# Shaping a minibinder to the surface of UreE

A phenylalanine sits in a loop of the urease accessory protein UreE, followed directly by a lysine and two arginines. This meeting of an aromatic ring and a run of positive charge distinguishes the site addressed here, on a UreE from Alphaproteobacteria. The binder was a helical miniprotein of 94 residues. All structures and binding changes described here were predicted by computation, and none was confirmed by measurement.

Target sequence: MLRAFAVLKGKGASNDSVTLTYEDRFKRRVVLHTDLGIEFLLDLPTVTDLQHGDLLKLENGALVEVIAAPEDLLEIRGADTRSLVRLTWHIGNRHLACMIEDDRLLVRPDHVIQHMIEHLGGRTSLVQEPFMPEGGAYGRGRTHSHDH

Starting binder sequence: MSDEERDRLFFLPLTEARKEEVLEIVLEQVAEHSPDLENPREIIERLLAGPETVADGVQAVAKELFRRGHEGAARYLEDHIDEIAREAERRARR

A model of the two together, with the target as the first chain:
């Protein structure tokens, strides 16, 4: 089984890809199948949040592009910009991954969050789109696990 | 730990005895990293019911924690699958 030991940022020539939802891009070591059907072991030293457009370098020199899969998302709109900013604050206060656009927010579907948003005056609908939430959304952890 | 031992542990079968030990080990880590998670034992038990390997089981739990915004716990589990598998194997022999 081929192994991928490295993630490359930036462009390279690739003829193959792996299409992954948000949760499946947060990986250290996992068996994956490329979109063209090649099986490989992703084998990184620590868990990595793979990004849309990243290149996985296989041990045979091939590059496999990471593609964010369309997935079910909750689209959130407000009455105006101030309303949307307030909704964003509430989402952030709950440590939820959120994709922020000029006139809407996207989060993963959650019944409780949807009810909260609607009670705060937000409008919600379900969409199917790639999820690329804001960076730095990961929790701090009480053990200060990021302090190494 | 050698590469051969890491590979062996990555494919270690999730027997019923090991499932119980994985549950206890993972529950300890979830309590430490995400003390506010409600009903963690029930969540973990459900997620460990299907997977065939210890690694797949631990990853199923990490994925659910990540989905719920518990990234610290999810990161810990992903980074320590080999150690969790080794410890579960050791405890199941008791």
């Amino acid at each position: 089984m081929l192994r991928a030991f490295a993630v490359l940022k930036g462009k390279g020539a690739s003829n193959d890809s792996v299409t992954l939802t948000y949760e499946d891009r947060f990986k250290r070591r996992v068996v994956l199948h490329t979109d063209l059907g090649i099986e490989f072991l992703l084998d990184l030293p620590t868990v990595t949040d793979l990004q849309h457009g990243d290149l996985l370098k296989l041990e045979n020199g091939a590059l496999v592009e990471v593609i964010a899969a369309p997935e079910d998302l909750l689209e959130i709109r407000g009455a105006d910009t101030r309303s949307l900013v307030r909704l964003t604050w509430h989402i952030g206060n709950r440590h939820l991954a959120c994709m922020i656009e000029d006139d809407r927010l996207l989060v993963r579907p959650d019944h409780v969050i949807q009810h909260m948003i609607e009670h705060l005056g937000g409008r919600t609908s379900l969409v199917q789109e790639p999820f690329m939430p804001e960076g730095g959304a990961y929790g701090r952890g009480r053990t200060h696990s990021h302090d190494h | 730990m050698s590469d051969e031992e890491r590979d062996r542990l990555f494919f270690l079968p999730l027997t019923e005895a090991r499932k119980e030990e994985v549950l206890e080990i993972v529950l300890e880590q979830v309590a430490e990293h995400s003390p506010d998670l409600e009903n963690p034992r029930e969540i973990i038990e459900r997620l460990l019911a299907g997977p065939e390997t210890v690694a797949d089981g631990v990853q199923a739990v990490a994925k659910e924690l990540f989905r719920r915004g518990h990234e610290g716990a999810a990161r810990y589990l992903e980074d320590h699958i080999d150690e969790i598998a080794r410890e579960a194997e050791r405890r199941a022999r008791r």

In the starting model, binder helix 1 lay against the target's strand residues R3, R29 and L41. Helix 4 met the target's Y22, E23 and D24, and helix 5 ran along its loop residues F26, K27, R28, T46 and V47. Each new design was made from the best one so far, called the working design, and compared with it.

## Around the target's F26

The first design changed E to F at position 78, in helix 5. The glutamate had formed a salt bridge with the target's K27, made a backbone hydrogen bond to R28 and rested against V47. The mutation was predicted to make the binder neither tighter nor looser, and it was not kept. The phenylalanine packed against the target's F26 and V47 and retained the backbone bond, while binder D79 gained a backbone bond to R28 and binder R75 came near the target's like-charged R140. New nonpolar contact may have offset the lost salt bridge.

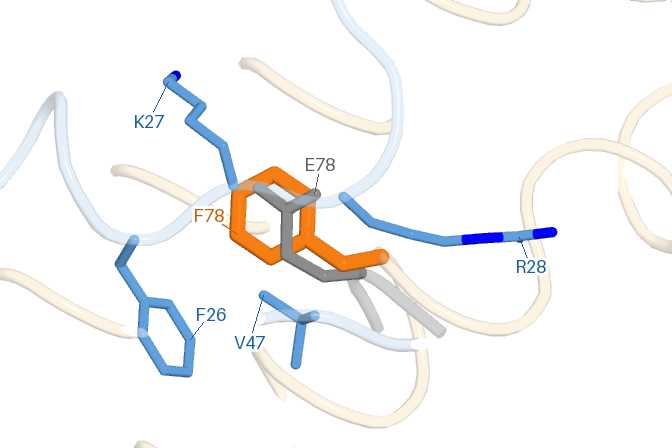
E to F at position 78 beside target F26, K27, R28 and V47, with the old side chain in gray, the new one in orange and target residues in blue. Throughout, dashed lines are the polar contacts of just the one model drawn; a bond that most other predictions lack is treated as absent in the text.

The next design changed F to L at position 66, in helix 4, where the ring had packed against the target's Y22, E23 and F26. This variant was predicted to be a stronger binder, and it became the working design. Leucine touched the same residues, and binder F11 gained contact with the target's V31. A smaller, branched side chain may have fitted more easily beside the target's aromatic rings, letting helix 1 settle closer.

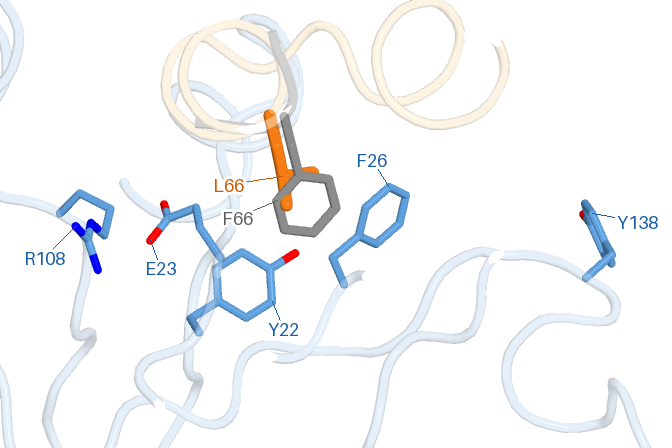
F to L at position 66, with target Y22, E23, F26, R108 and Y138.

## The charged flanks and the strand surface

In helix 1, D was changed to E at position 7. The aspartate had formed salt bridges with the target's R3 and R29. When the mutation was introduced, predicted binding declined sharply, and it was discarded. The binder could no longer be placed reliably on the target. Since the charge was unchanged, the extra methylene group probably put the carboxylate out of register with the arginines.

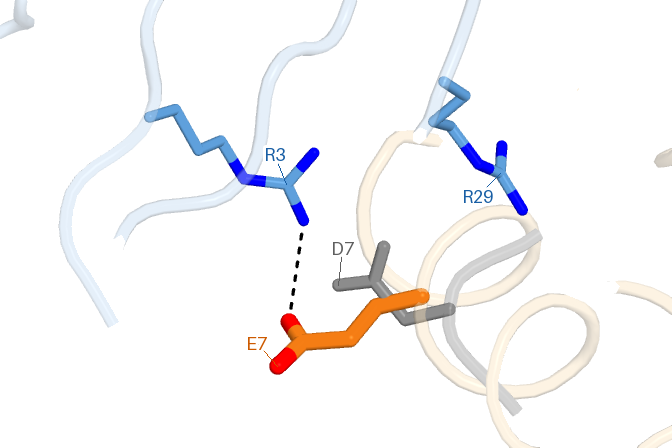
D to E at position 7, with target R3 and R29.

Another design shortened side chains in helix 5, changing E to D at positions 71 and 78. In the working design, E71 lay against the target's F26 and paired with R140, while E78 paired with K27 and made its backbone bond to R28. Together the mutations were predicted to make a far looser binder, and neither was kept. No dependable model of the complex emerged. Aspartate has less reach than glutamate and is less favorable in a helix, either of which could have mattered, but the effects of the two mutations could not be separated.

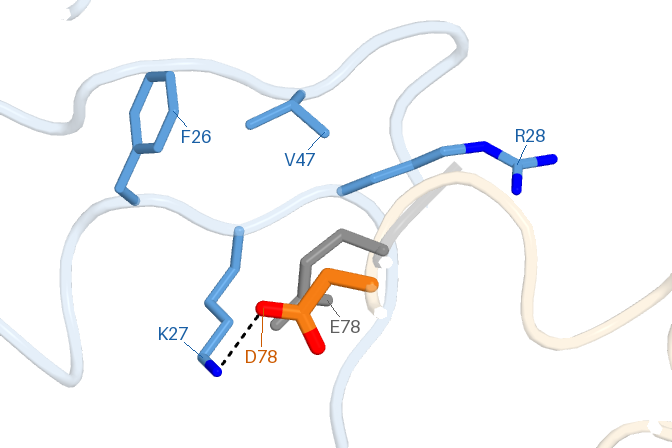
E to D at position 78, one of the paired mutations, with target F26, K27, R28 and V47.

In helix 4, R was changed to K at position 67. The arginine had only grazed the target's E23, R108 and P109. The variant was computed to be an equally effective binder, so the working design kept its arginine. Lysine packed against E23 and preserved the positive charge, which suggested that either long, basic side chain could serve at this edge of the interface.

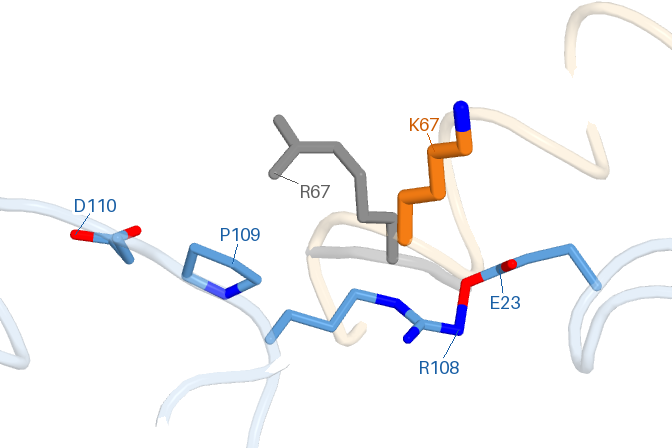
R to K at position 67, with target E23, R108, P109 and D110.

The following design changed F to D at position 10, in helix 1. The phenylalanine had lain against the target's R29 and L41. With this mutation, modelled binding fell steeply, and F10 was retained. The bound arrangement was too uncertain for new contacts to be assigned. Although aspartate might seem a natural partner for R29, an arginine also offers a flat face and a hydrocarbon stem for packing. A short, charged side chain probably could not replace a ring that covered both R29 and the neighboring leucine.

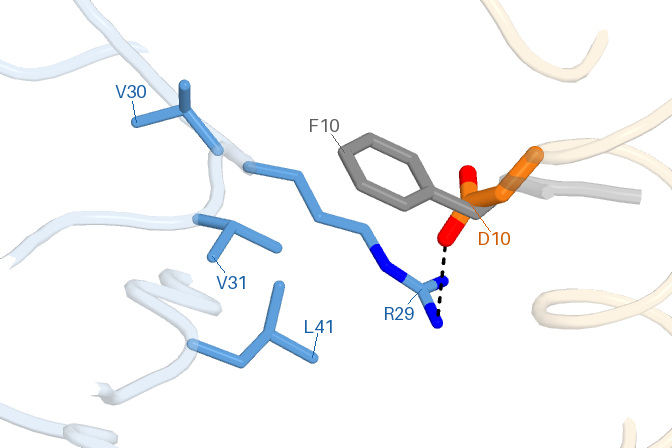
F to D at position 10, with target R29, V30, V31 and L41.

## The T46–V47 loop and the binder's periphery

In helix 5, D was changed to E at position 79. The aspartate had packed against the target's T46 and V47, hydrogen bonding to T46 and to the backbone of V47. The mutation was predicted to make the binder tighter, and it joined L66 in the working design. Glutamate kept the packing and the bond to V47 but gave up the bond to T46. Binder R75 also lost its hydrogen bond to the V47 backbone, and E78 lost its contact with V47. These losses did not explain the gain, though a longer side chain may have lain more comfortably along the loop.

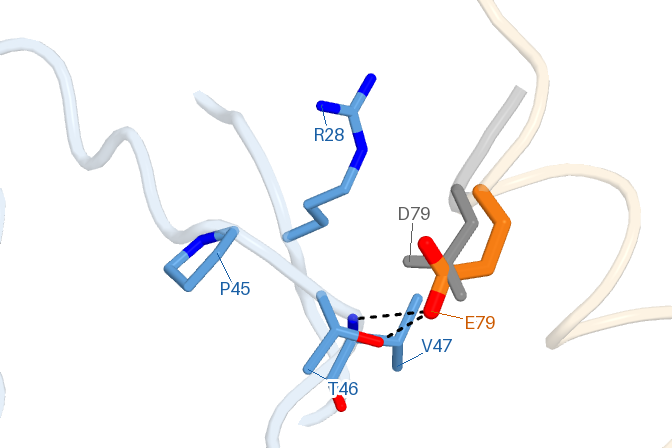
D to E at position 79, with target R28, P45, T46 and V47.

Next, H was changed to R at position 33, in helix 2, where the histidine had no lasting contact with the target. The variant was predicted to bind about as well as the working design and was set aside. The arginine found no steady partner either, as suited a position outside the interface. Binder R75 regained its bond to the target's V47 backbone without evident benefit.

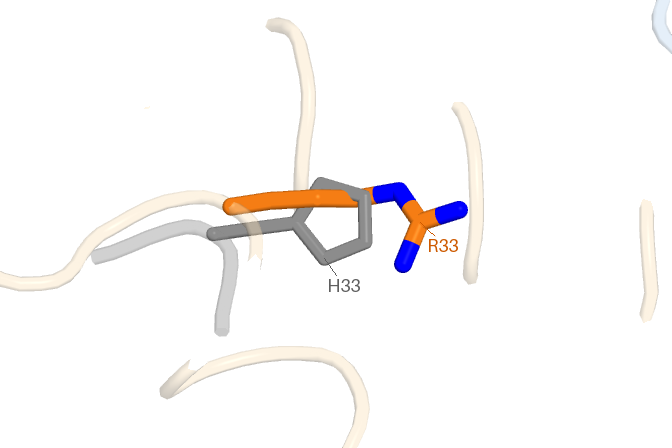
H to R at position 33, with no target residue close enough to be drawn.

## Helix 4 and its neighboring contacts

One design combined F to D at position 10 with K to D at position 63. F10 had been packing against the target's R29, V30 and L41, while K63, in helix 4, lay along E23 and formed a salt bridge with D24. When both mutations were introduced, predicted binding declined greatly, and the design was dropped. It yielded no credible bound structure. An aspartate at position 63 would face acidic target residues and might be repelled. However, the mutation at position 10 had already been very damaging alone, so this design revealed little about position 63.

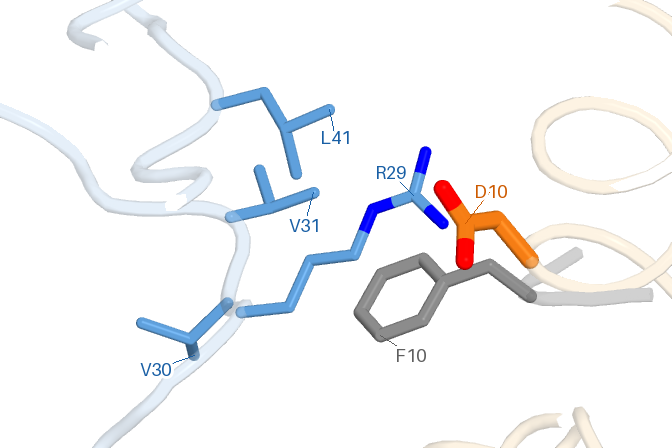
F to D at position 10, with the variant laid onto the earlier design's pose beside target R29, V30, V31 and L41.

Another paired L to F at position 66 with E to R at position 78. The leucine had packed against the target's Y22, E23 and F26, and the glutamate had packed and paired with K27 while bonding through the backbone to R28. The combination was predicted to loosen binding severely and was not carried forward. The model did not settle on a trustworthy placement. Restoring F66 undid an earlier gain, but the starting binder had docked with that residue. A positive charge beside the target's K27 and R28 was therefore a plausible further cause, although R78 was never tried alone.

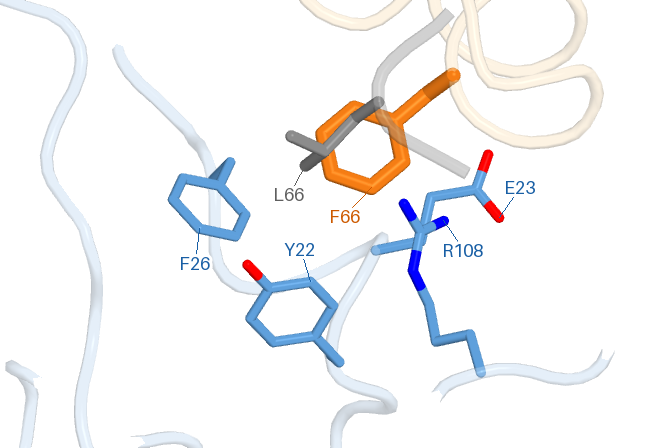
L to F at position 66, one of the paired mutations, with target Y22, E23, F26 and R108.

Within helix 4, K was changed to Q at position 63 and R to E at position 67. Both old residues had packed against the target's E23, with K63 also paired to D24 and R67 close to the like-charged R108. This variant was computed to be a much weaker binder, and both mutations were rejected. Its position on the target was unresolved. Removing one positive charge and reversing another probably left the helix poorly matched to the acidic E23 and D24, though neither mutation could be blamed individually.

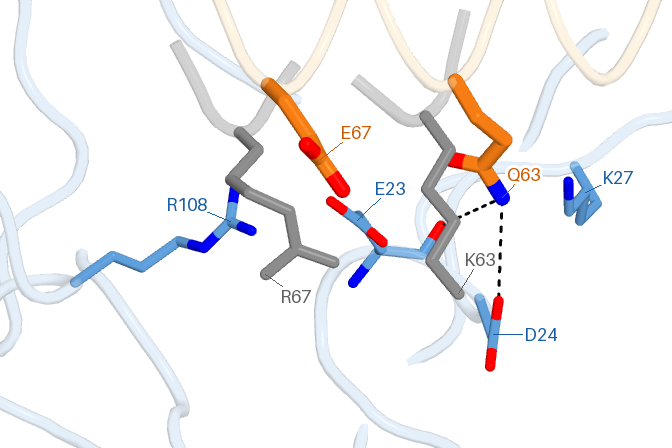
K to Q at position 63 and R to E at position 67, with target E23, D24, K27 and R108.

In a binder loop, L was changed to A at position 37, which had made no consistent contact with the target. Predicted binding held steady, and the working design stayed as it was. Alanine likewise remained clear of the target, while binder E79 picked up a backbone bond to the target's R28. The bulk of the leucine appeared to matter little to the modelled interface.

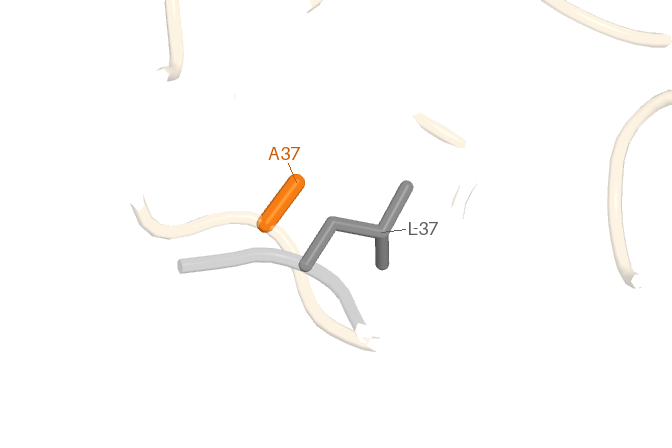
L to A at position 37, with no target residue close enough to be drawn.

## Helix 5 along the target's loops

A further design changed E to M at position 79. The glutamate had packed against the target's T46 and V47 and hydrogen bonded to the V47 backbone. The mutation was predicted to leave the binder neither tighter nor looser, so E79 stayed. Methionine lost that bond but packed against R28 as well as T46 and V47, and binder R75 recovered its own bond to V47. That glutamate and methionine served equally, with glutamate ahead of aspartate, suggested that length mattered more here than charge.

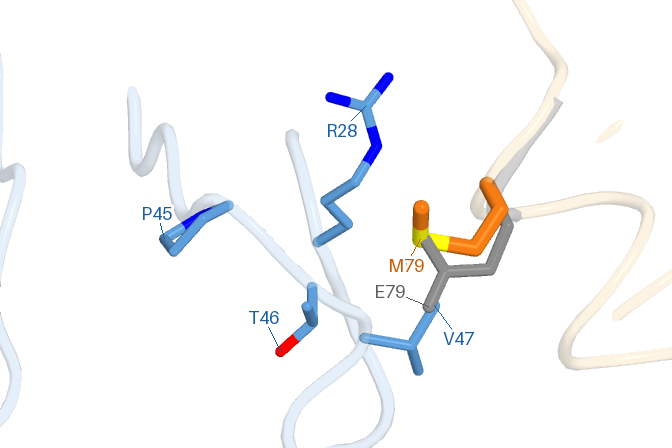
E to M at position 79, with target R28, P45, T46 and V47.

Then D to R at position 3 was combined with E to D at position 79. Binder D3, in helix 1, had no steady target contact, while E79 lay on the target's T46 and V47 and bonded to the V47 backbone. The variant was predicted to be a far weaker binder and was discarded. The new arginine formed a salt bridge with the target's E59 but also pressed against the target's own R3. D79 restored the hydrogen bond to T46, binder R75 and E78 regained their contacts with V47, and binder R67 lost its packing on E23. Repulsion between the arginines may have compounded the return to the less favored aspartate, but their shares were unknown.

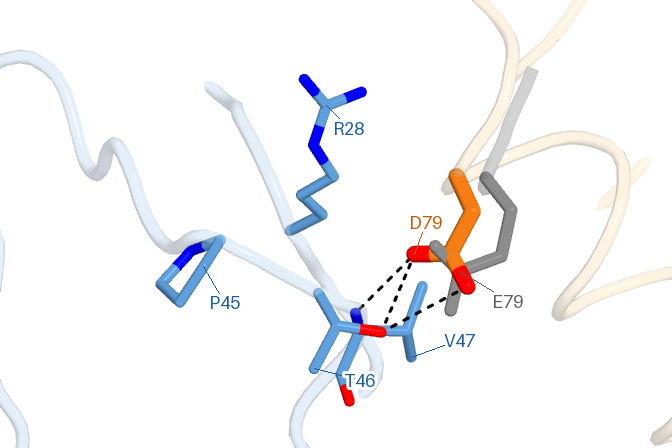
E to D at position 79, one of the paired mutations, with target R28, P45, T46 and V47.

Another design changed I to V at position 44 and D to E at position 82. I44, in helix 3, had no regular contact with the target, whereas D82, in helix 5, formed salt bridges with its R28 and R29. With these mutations, predicted binding improved, and both entered the working design. Valine stayed away from the target, glutamate kept the same salt bridges, and binder R67 gained a salt bridge with the target's E23. The longer acid may have met the arginines more easily, or valine may have adjusted the binder's own packing. Neither was tested alone.

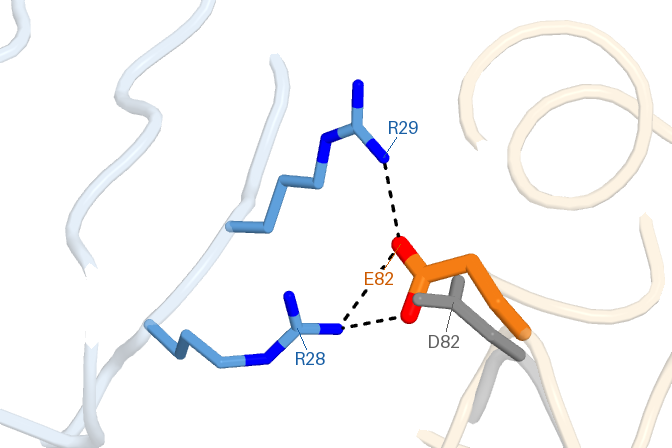
D to E at position 82, one of the paired mutations, with target R28 and R29.

## The interface as a whole

That design was the best overall, carrying V44, L66, E79 and E82. It was predicted to bind far better than the starting binder, with a confidently modelled interface.

Final binder sequence: MSDEERDRLFFLPLTEARKEEVLEIVLEQVAEHSPDLENPREIVERLLAGPETVADGVQAVAKELLRRGHEGAARYLEEHIEEIAREAERRARR

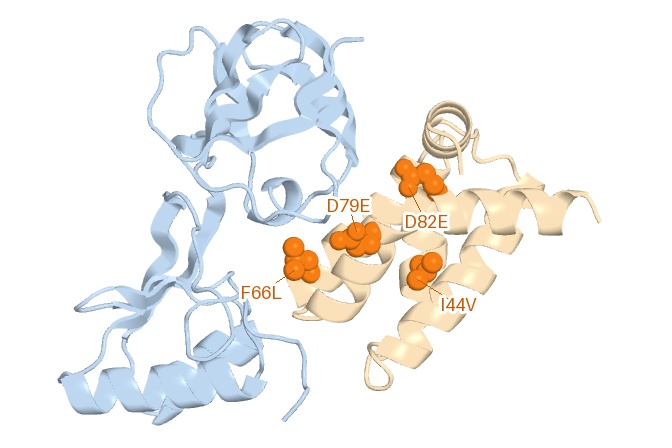
The final complex, with the target in pale blue, the binder in pale orange and the side chains that differ from the start as orange spheres.

The predictions favored a binder that combined nonpolar packing with charges matched to each part of the site. Against the target's strands, they favored the short acid D7 for R3 and R29, and the ring of F10 lying on R29, with F11 on V31 nearby. Against the target's Y22, E23 and F26, leucine at position 66 was preferred to phenylalanine. The acidic E23 and D24 were best met by K63 and either arginine or lysine at position 67.

Along helix 5, the best model placed E71 and R75 against the target's F26 and E82 against R28 and R29. Position 78 accepted glutamate or phenylalanine, and position 79 favored a long side chain, glutamate or methionine, over the T46–V47 loop. Binder positions 33 and 37 lay outside the interface and tolerated the mutations tried.

The clearest things to avoid were lengthening D7 and replacing F10 with aspartate. Evidence from paired mutations also argued, less directly, against shortening E71 and E78 together, stripping positive charge from positions 63 and 67, and placing arginine at position 3 or 78 beside the target's basic residues. Even with charge conserved, the predictions favored a particular reach: short at position 7 and longer at position 79.